Biochemist: The target is a Rieske (2Fe-2S) protein from Candidatus Hydrogenedentes: MDFIRIAKTSEFEGVSMRSYRILGRHVGVFREPDGRFRAMEVGCRHQNADLTQARLRGDVATCPRHGWQYNMATGECLKGDGQRLRPYHCRVEGENILISALPVRSGETPETGPAKTPAE

The starting nanobody, numbered sequentially along its chain, is: QVQLQESGGGLVQAGGSLRLSCAASGTTFSIFAMGWYRQAPGKERELVAGIIGGTYIDYADSVKSRFTISRDNAKNTVYLQMNSLKPEDTAVYYCAAQAYSDPGIQYWGQGTQVTVSS

Structure prediction before any mutation:
Amino acid sequence: MDFIRIAKTSEFEGVSMRSYRILGRHVGVFREPDGRFRAMEVGCRHQNADLTQARLRGDVATCPRHGWQYNMATGECLKGDGQRLRPYHCRVEGENILISALPVRSGETPETGPAKTPAE
Amino acid sequence: QVQLQESGGGLVQAGGSLRLSCAASGTTFSIFAMGWYRQAPGKERELVAGIIGGTYIDYADSVKSRFTISRDNAKNTVYLQMNSLKPEDTAVYYCAAQAYSDPGIQYWGQGTQVTVSS
Repeated sequence: MDFIRIAKTSEFEGVSMRSYRILGRHVGVFREPDGRFRAMEVGCRHQNADLTQARLRGDVATCPRHGWQYNMATGECLKGDGQRLRPYHCRVEGENILISALPVRSGETPETGPAKTPAE
Repeated sequence: QVQLQESGGGLVQAGGSLRLSCAASGTTFSIFAMGWYRQAPGKERELVAGIIGGTYIDYADSVKSRFTISRDNAKNTVYLQMNSLKPEDTAVYYCAAQAYSDPGIQYWGQGTQVTVSS
């Protein structure tokens, strides 16, 4: 499985969520409270609006275009076509955040990047 | 570094066909995705077609079944075959590439004009 270097961990100093492009796809990288990294689609399935720019109430993003709603922690579609945002495999190697080139296959468990201890 | 050079644009009548080429040079072994974007006057640049990881192909809905993306790995060249062209396909078409060497960097060509007359 091919992995791509999508970001550096330093980009998340003070920020827990960022979106990136893989051609026409919006892919979100999230730093969890425990320091782990995960990746997930963040393009609204209706018109591919970047959900990281949407209004958040708790974990719920509401797409500004037609009001589709997703849980950004789990990818669950709460209002829309019922199709979830798919996760990507996510690894951390040194200061590099890597994700799989394709979304995680149905039935597969996504990898998440390990928690990082702050430098002492 | 990666350099991209587009070719094959031009003027064509509606219903006609055109083939765009994008040759990549430089550190091409690091490229994991290549594709075509287009931008019409006053509109956002949009993805038309892309190849990710060598085998996954993605098309914009508006061009599905009419456009075909393909890749010649030996030449590091990506092609866009455009059939059944419509005036709304008129745009500047840009080749794009994404590489492993720098996070978040996309490489762009200079663009090639495609004009479809009615």

Structural biologist: The structures and outcomes here are all predictions, with no measured affinities behind them.

Biochemist: What does the binder mutation S101G in CDR3 do?

Structural biologist: It is predicted to be neutral. Neither serine nor glycine makes lasting contact with the target, so there seems little to lose. The parent keeps S101.

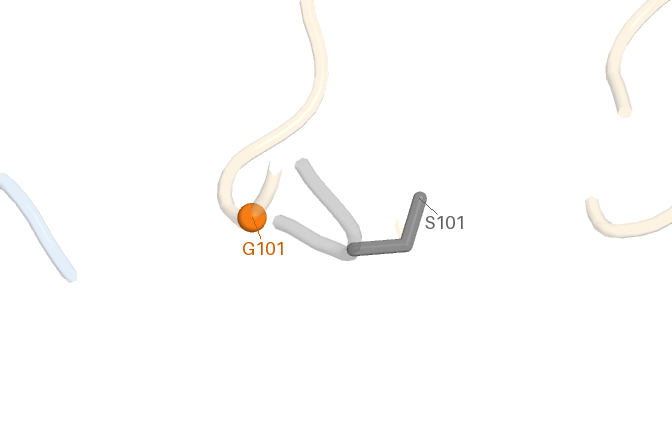
S101G has no target residue near enough to draw; close-ups show old side chains in gray, new ones in orange and target residues in blue. Throughout, dashed lines are the polar contacts of just the one model drawn; the text goes by what most predictions agree on, which may be fewer bonds.

Biochemist: What about F32V, D58W, Y100E and G104M together?

Structural biologist: The predicted effect is negative, and no reliable pose emerges. In the parent, F32 and Y100 rest against target I4, while D58 forms a salt bridge with target R25. Losing both rings and the charge pair could explain it. G104 has no stable contact.

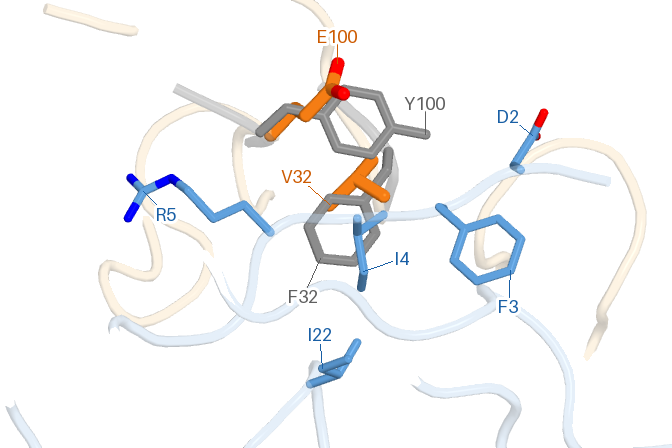
Y100E and F32V, with target I4, R5 and I22.

Biochemist: And F32L, G35R, I51L and Y56W?

Structural biologist: That variant is far inferior by the score and cannot be placed confidently. Binder Y56 normally hydrogen-bonds to target R25 and lies against L102, while G35 and I51 only graze target L23. Arginine may be too large for position 35, though the other mutations could contribute.

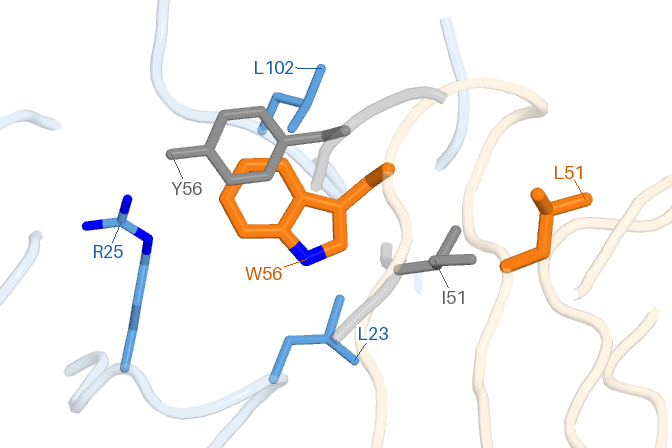
Y56W and I51L, with target L23, R25 and L102.

Biochemist: How do A33D, I52Q, D58N and S101E fare?

Structural biologist: They are predicted to be strongly deleterious, leaving the pose uncertain. Binder A33 and I52 cover target L23, and I52 also reaches I22 and A101. Polar groups probably suit this hydrophobic patch poorly, and asparagine at 58 cannot form the salt bridge.

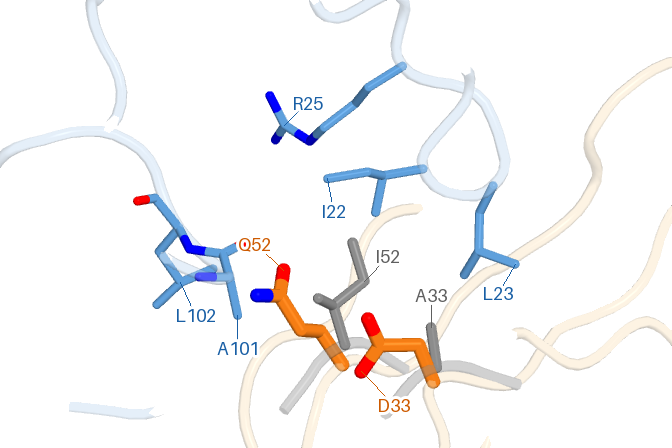
I52Q and A33D laid onto the parent's pose, with target I22, L23 and A101.

Biochemist: Next come Y56S, D58E, Q98N and Q106E.

Structural biologist: The predicted effect is positive, and this becomes the parent. In CDR2, S56 gives up tyrosine's contact with target R25 but keeps L102 and hydrogen-bonds to target D2 through both backbone and side chain. Its neighbour T55 also engages D2, and binder I52 gains target I4. The longer E58 retains the R25 salt bridge and reaches L102.

In CDR3, N98 preserves the hydrogen bonds to the backbone of target R21 and L23. Where Q106 hardly touched, E106 pairs with R21's positive charge and bonds to the backbone of target L23 and G24. The added polar contacts plausibly help, but no single mutation can take the credit.

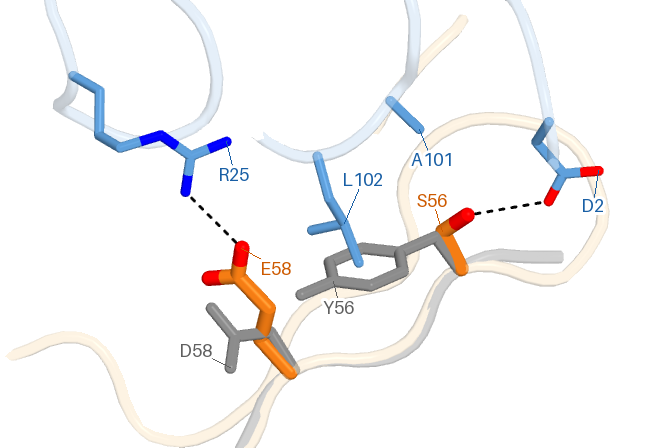
Y56S and D58E, with target D2, R25 and L102.

Biochemist: What happens with I52Y alone?

Structural biologist: It is inferior by the score, so I52 stays. Tyrosine keeps target I22, L23 and A101 but trades I4 for L102. A compact, branched side chain apparently fits this patch better than a ring.

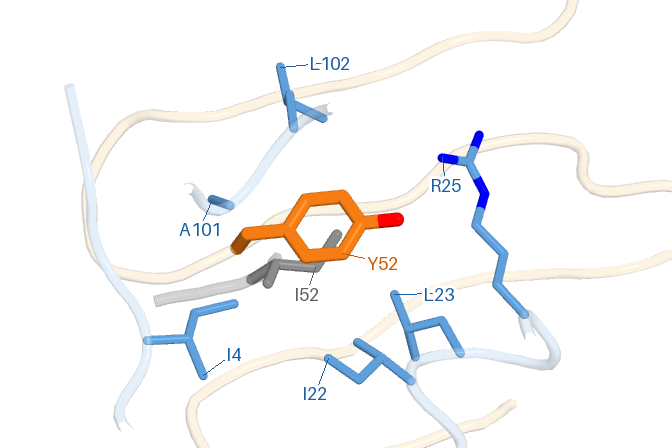
I52Y, with target I4, I22, L23, A101 and L102.

Biochemist: And G35R, T55V, N98S and Y100M?

Structural biologist: The predicted effect is strongly negative, with no dependable pose. Valine lacks the hydroxyl that binder T55 offers target D2, and serine may be too short for N98's bonds to the target backbone. Y100, now lying against target R5, loses its ring, and position 35 again gains bulk.

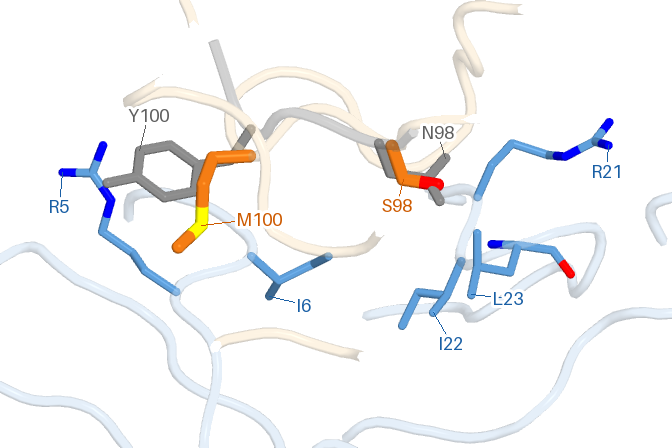
Y100M and N98S laid onto the parent's pose, with target R5, R21, I22 and L23.

Biochemist: What about G50R, I52M, G54D and Y100M?

Structural biologist: This set is predicted to be highly deleterious, and the binder's placement is unresolved. Arginine might crowd target L23, which G50 just brushes, while aspartate at 54 would put a like charge near target D2. The packing of binder I52 and Y100 may suffer too.

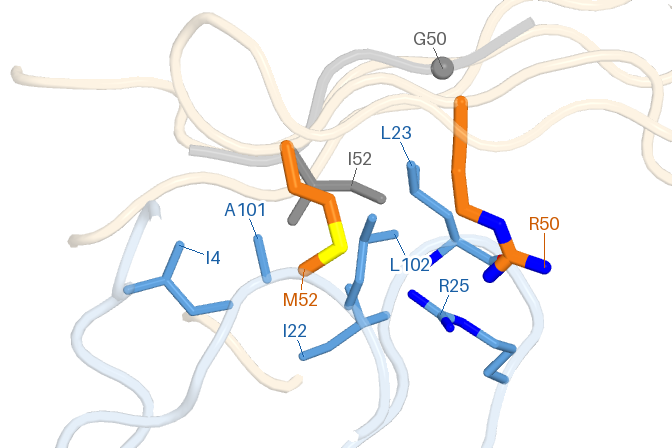
I52M and G50R, with target I4, I22, L23 and A101.

Biochemist: How does M34Q with T55R compare?

Structural biologist: The pair is predicted to be neutral and is not kept. Binder position 34 skims target L23 either way. R55 loses threonine's side-chain bond to target D2 but retains the backbone one, suggesting that the hydroxyl is dispensable.

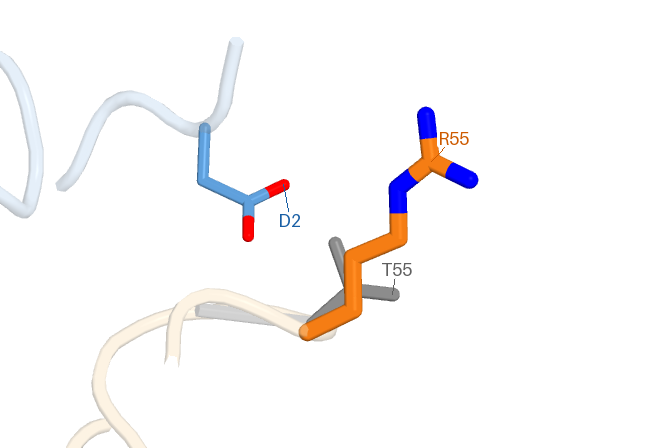
T55R, with target D2.

Biochemist: Then G50E, S56G, E58Q and Y100I?

Structural biologist: They are much inferior by the score, without a trustworthy pose. The binder loses the hydroxyl facing target D2, the charge facing R25 and the ring against R5, and gains an acid near hydrophobic L23. Any of these might matter.

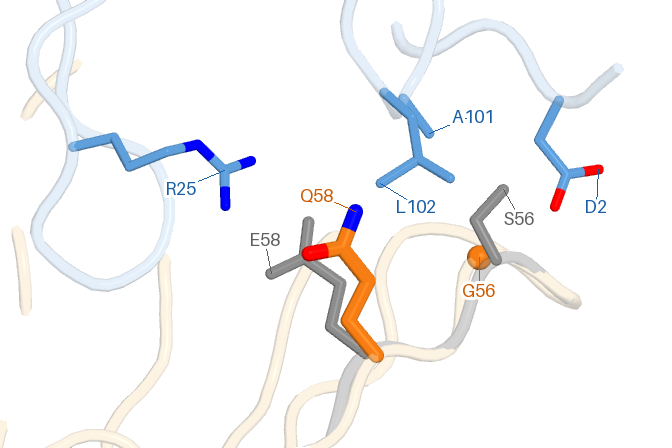
S56G and E58Q laid onto the parent's pose, with target D2, R25 and L102.

Biochemist: What do F32V and G53F do?

Structural biologist: Their predicted effect is sharply negative, and no pose is convincing. In CDR1, F32 lies against target I4 and I22, which valine may struggle to reach. Binder G53 sits at the edge of target D2 and I4, perhaps without room for a ring.

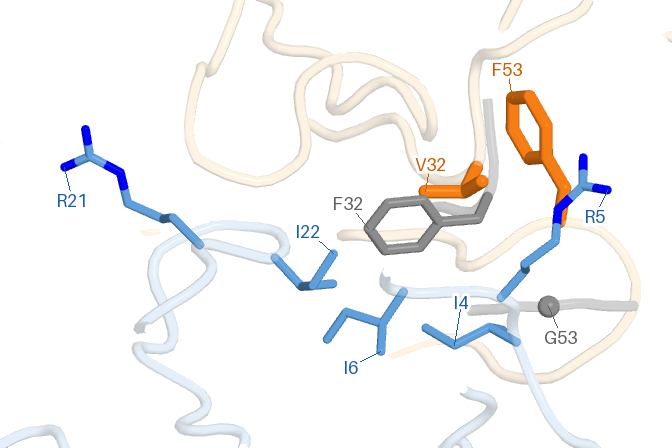
F32V and G53F, with target I4, R21 and I22.

Biochemist: And G35F, S56K, Y100Q and P103I?

Structural biologist: That combination is predicted to be very deleterious, with no clear placement. Lysine might seem suited to target D2, but binder S56 already bonds there with a small side chain. Position 35 also grows, and CDR3 loses both Y100's ring and the rigid proline resting on target Y20, so the cause is ambiguous.

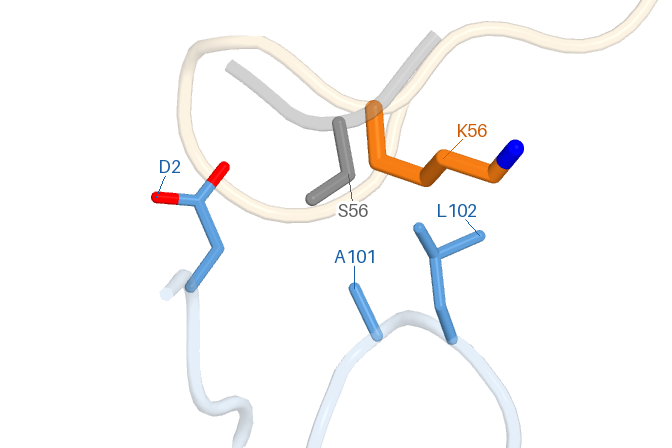
S56K, with target D2, A101 and L102.

Biochemist: What about A33H, I52V, P103I and E106Q?

Structural biologist: The result is far inferior by the score and lacks a reliable pose. Histidine may crowd target L23, valine offers the hydrophobic patch less surface, and glutamine cannot form the salt bridge with target R21. Binder P103 is lost again as well.

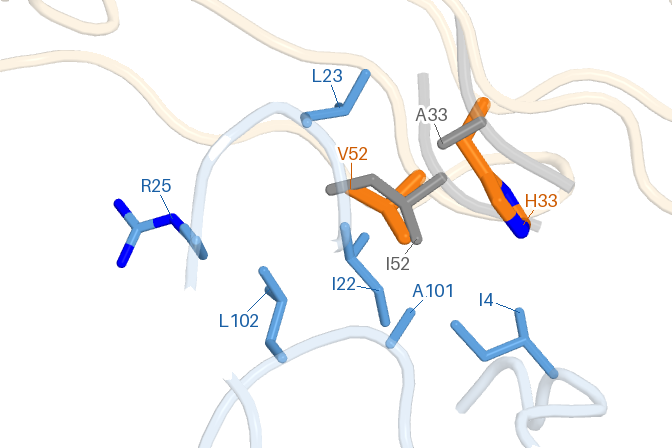
I52V and A33H, with target I4, I22, L23 and A101.

Biochemist: How do F29S and G54R fare?

Structural biologist: They are predicted to be beneficial, and both enter the parent. Binder position 29 has no persistent contact before or after. R54 gains a hydrogen bond to target D2 through its backbone, where glycine scarcely touched. Its positive charge may also suit that acid, although no salt bridge appears and F29S could contribute.

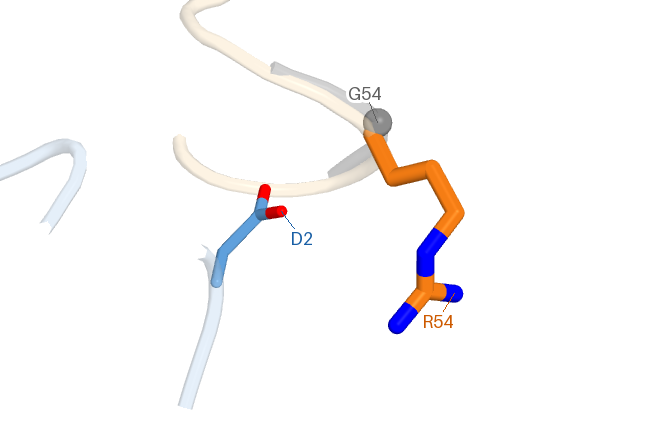
G54R, with target D2.

Biochemist: And the single mutation E106D?

Structural biologist: The predicted effect is positive, so D106 is carried forward. The shorter acid keeps the salt bridge to target R21 and the bond to G24's backbone but lets go of L23. Binder Y100 regains target I4, while F32 loses target I22 and Y37 loses a bond to G24's backbone. With so much given up, the contacts do not readily explain the gain.

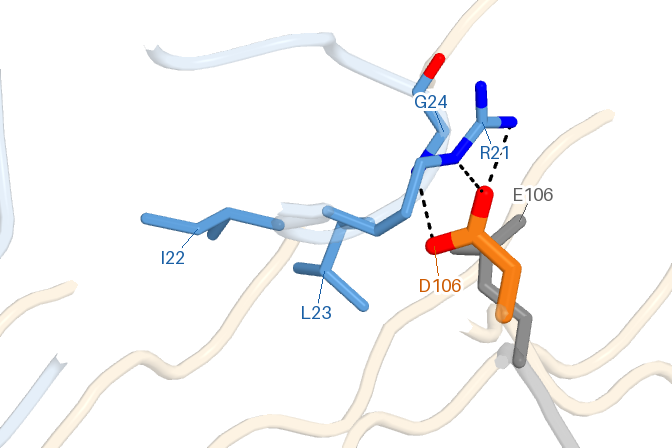
E106D, with target R21, L23 and G24.

Biochemist: What follows from A33S and G35E?

Structural biologist: The predicted effect is heavily negative, and the pose becomes uncertain. Both CDR1 positions lie near target L23. A hydroxyl and a larger, charged group would probably be costly to bury beside that leucine.

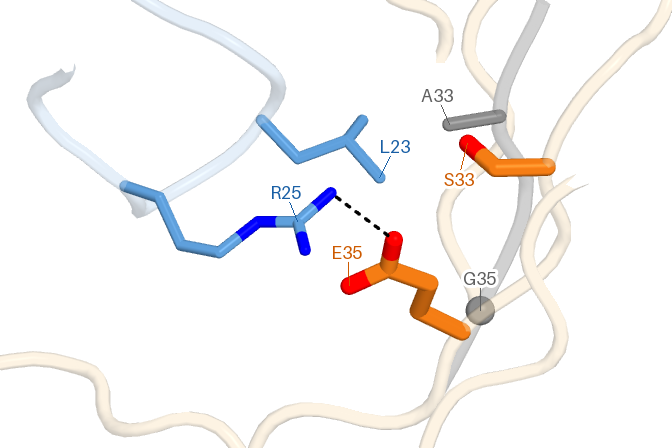
G35E and A33S, with target L23 and R25.

Biochemist: And T55P, S56D, A97G and Y100D?

Structural biologist: They are predicted to be severely deleterious, and the binder adopts a different pose. P55, which has no backbone NH, loses target D2. Binder D56 leaves D2 and L102 to pair with target R21, perhaps because like charges repel. D100 abandons target I4 and R5 for a backbone bond to R25, while position 97 still only grazes L23. A new salt bridge need not mean a better design.

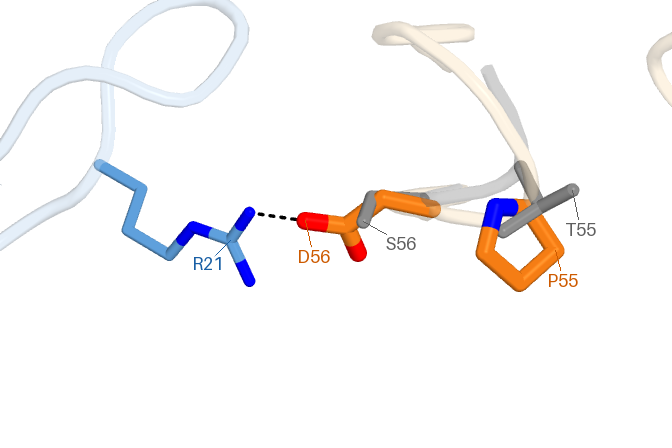
S56D and T55P, with target R21.

Biochemist: What about A99V with D106E?

Structural biologist: The pair is inferior by the score, so the parent stands. Binder position 99 stays clear of the target. E106 recovers target L23 and other contacts appear, but binder Y100 loses target I4 and P103 loses its backbone bond with target R21. That fits the earlier preference for aspartate, although A99V may contribute.

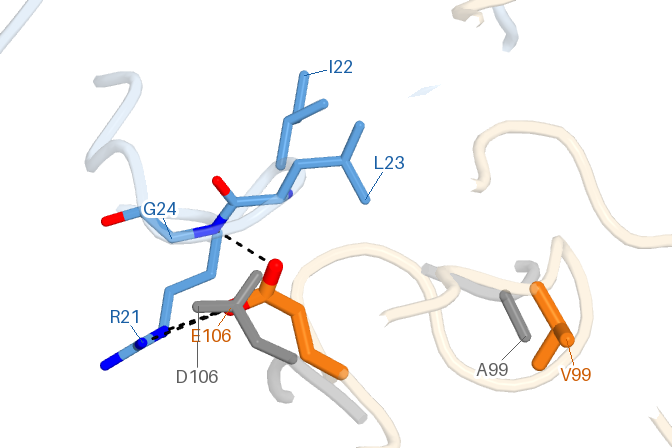
D106E and A99V, with target R21, L23 and G24.

Biochemist: How do G35L, R54K, S56W and A96P compare?

Structural biologist: Their predicted effect is strongly negative, with no credible pose. Lysine keeps the charge at 54, but tryptophan removes the hydroxyl that bonds to target D2. Binder G35 and A96 lie at the fringe of target L23, where leucine could crowd the interface and proline could distort the binder's backbone.

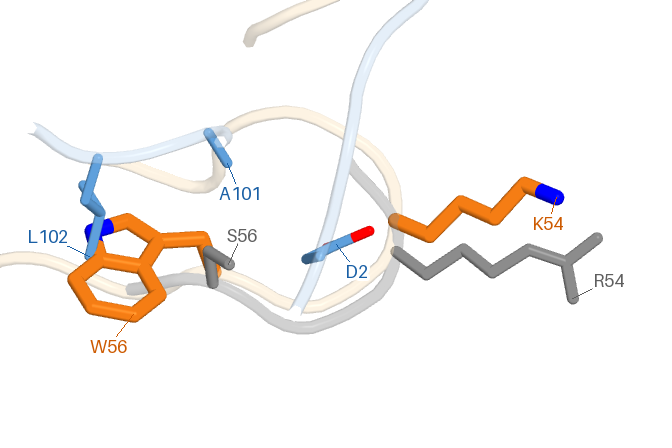
S56W and R54K laid onto the parent's pose, with target D2, A101 and L102.

Biochemist: Which design is best overall?

Structural biologist: The one carrying F29S, G54R, Y56S, D58E, Q98N and Q106D, which is far superior to the start by the score and has a confidently predicted interface: QVQLQESGGGLVQAGGSLRLSCAASGTTSSIFAMGWYRQAPGKERELVAGIIGRTSIEYADSVKSRFTISRDNAKNTVYLQMNSLKPEDTAVYYCAANAYSDPGIDYWGQGTQVTVSS

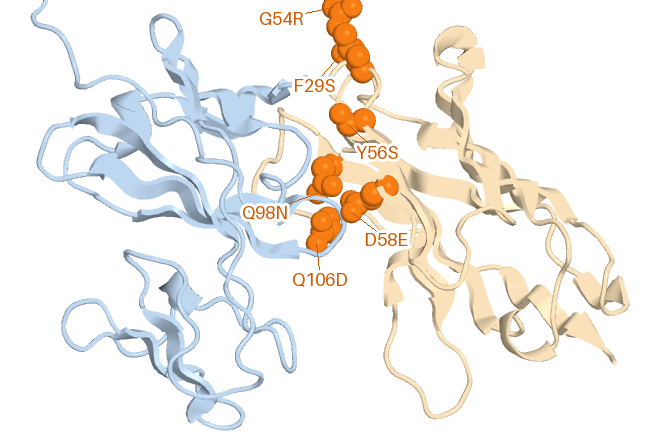
The final complex, with the target in pale blue, the binder in pale orange and side chains that differ from the start as orange spheres.

Biochemist: So what does this target want from a binder?

Structural biologist: The predictions favor a close hydrophobic fit bordered by polar contacts. The binder's small A33, branched I52 and framework Y37 cover target L23, with Y37 also bonding to its backbone. Aromatic F32 and Y100 join I52 against target I4, and P103 rests on target Y20.

Around them, the models favor acids facing the target's arginines: E58 for R25, and D106, in preference to glutamate, for R21. Binder N98 supplies an amide for the target backbone, while the backbone of binder residues 54 to 56 and the S56 hydroxyl engage target D2.

The predictions disfavor tyrosine at binder position 52. They also argue against bulk or charge at 33, 35 and 50, acids near target D2, and losing the rings at 32 and 100, though those lessons come from combined mutations and are less certain.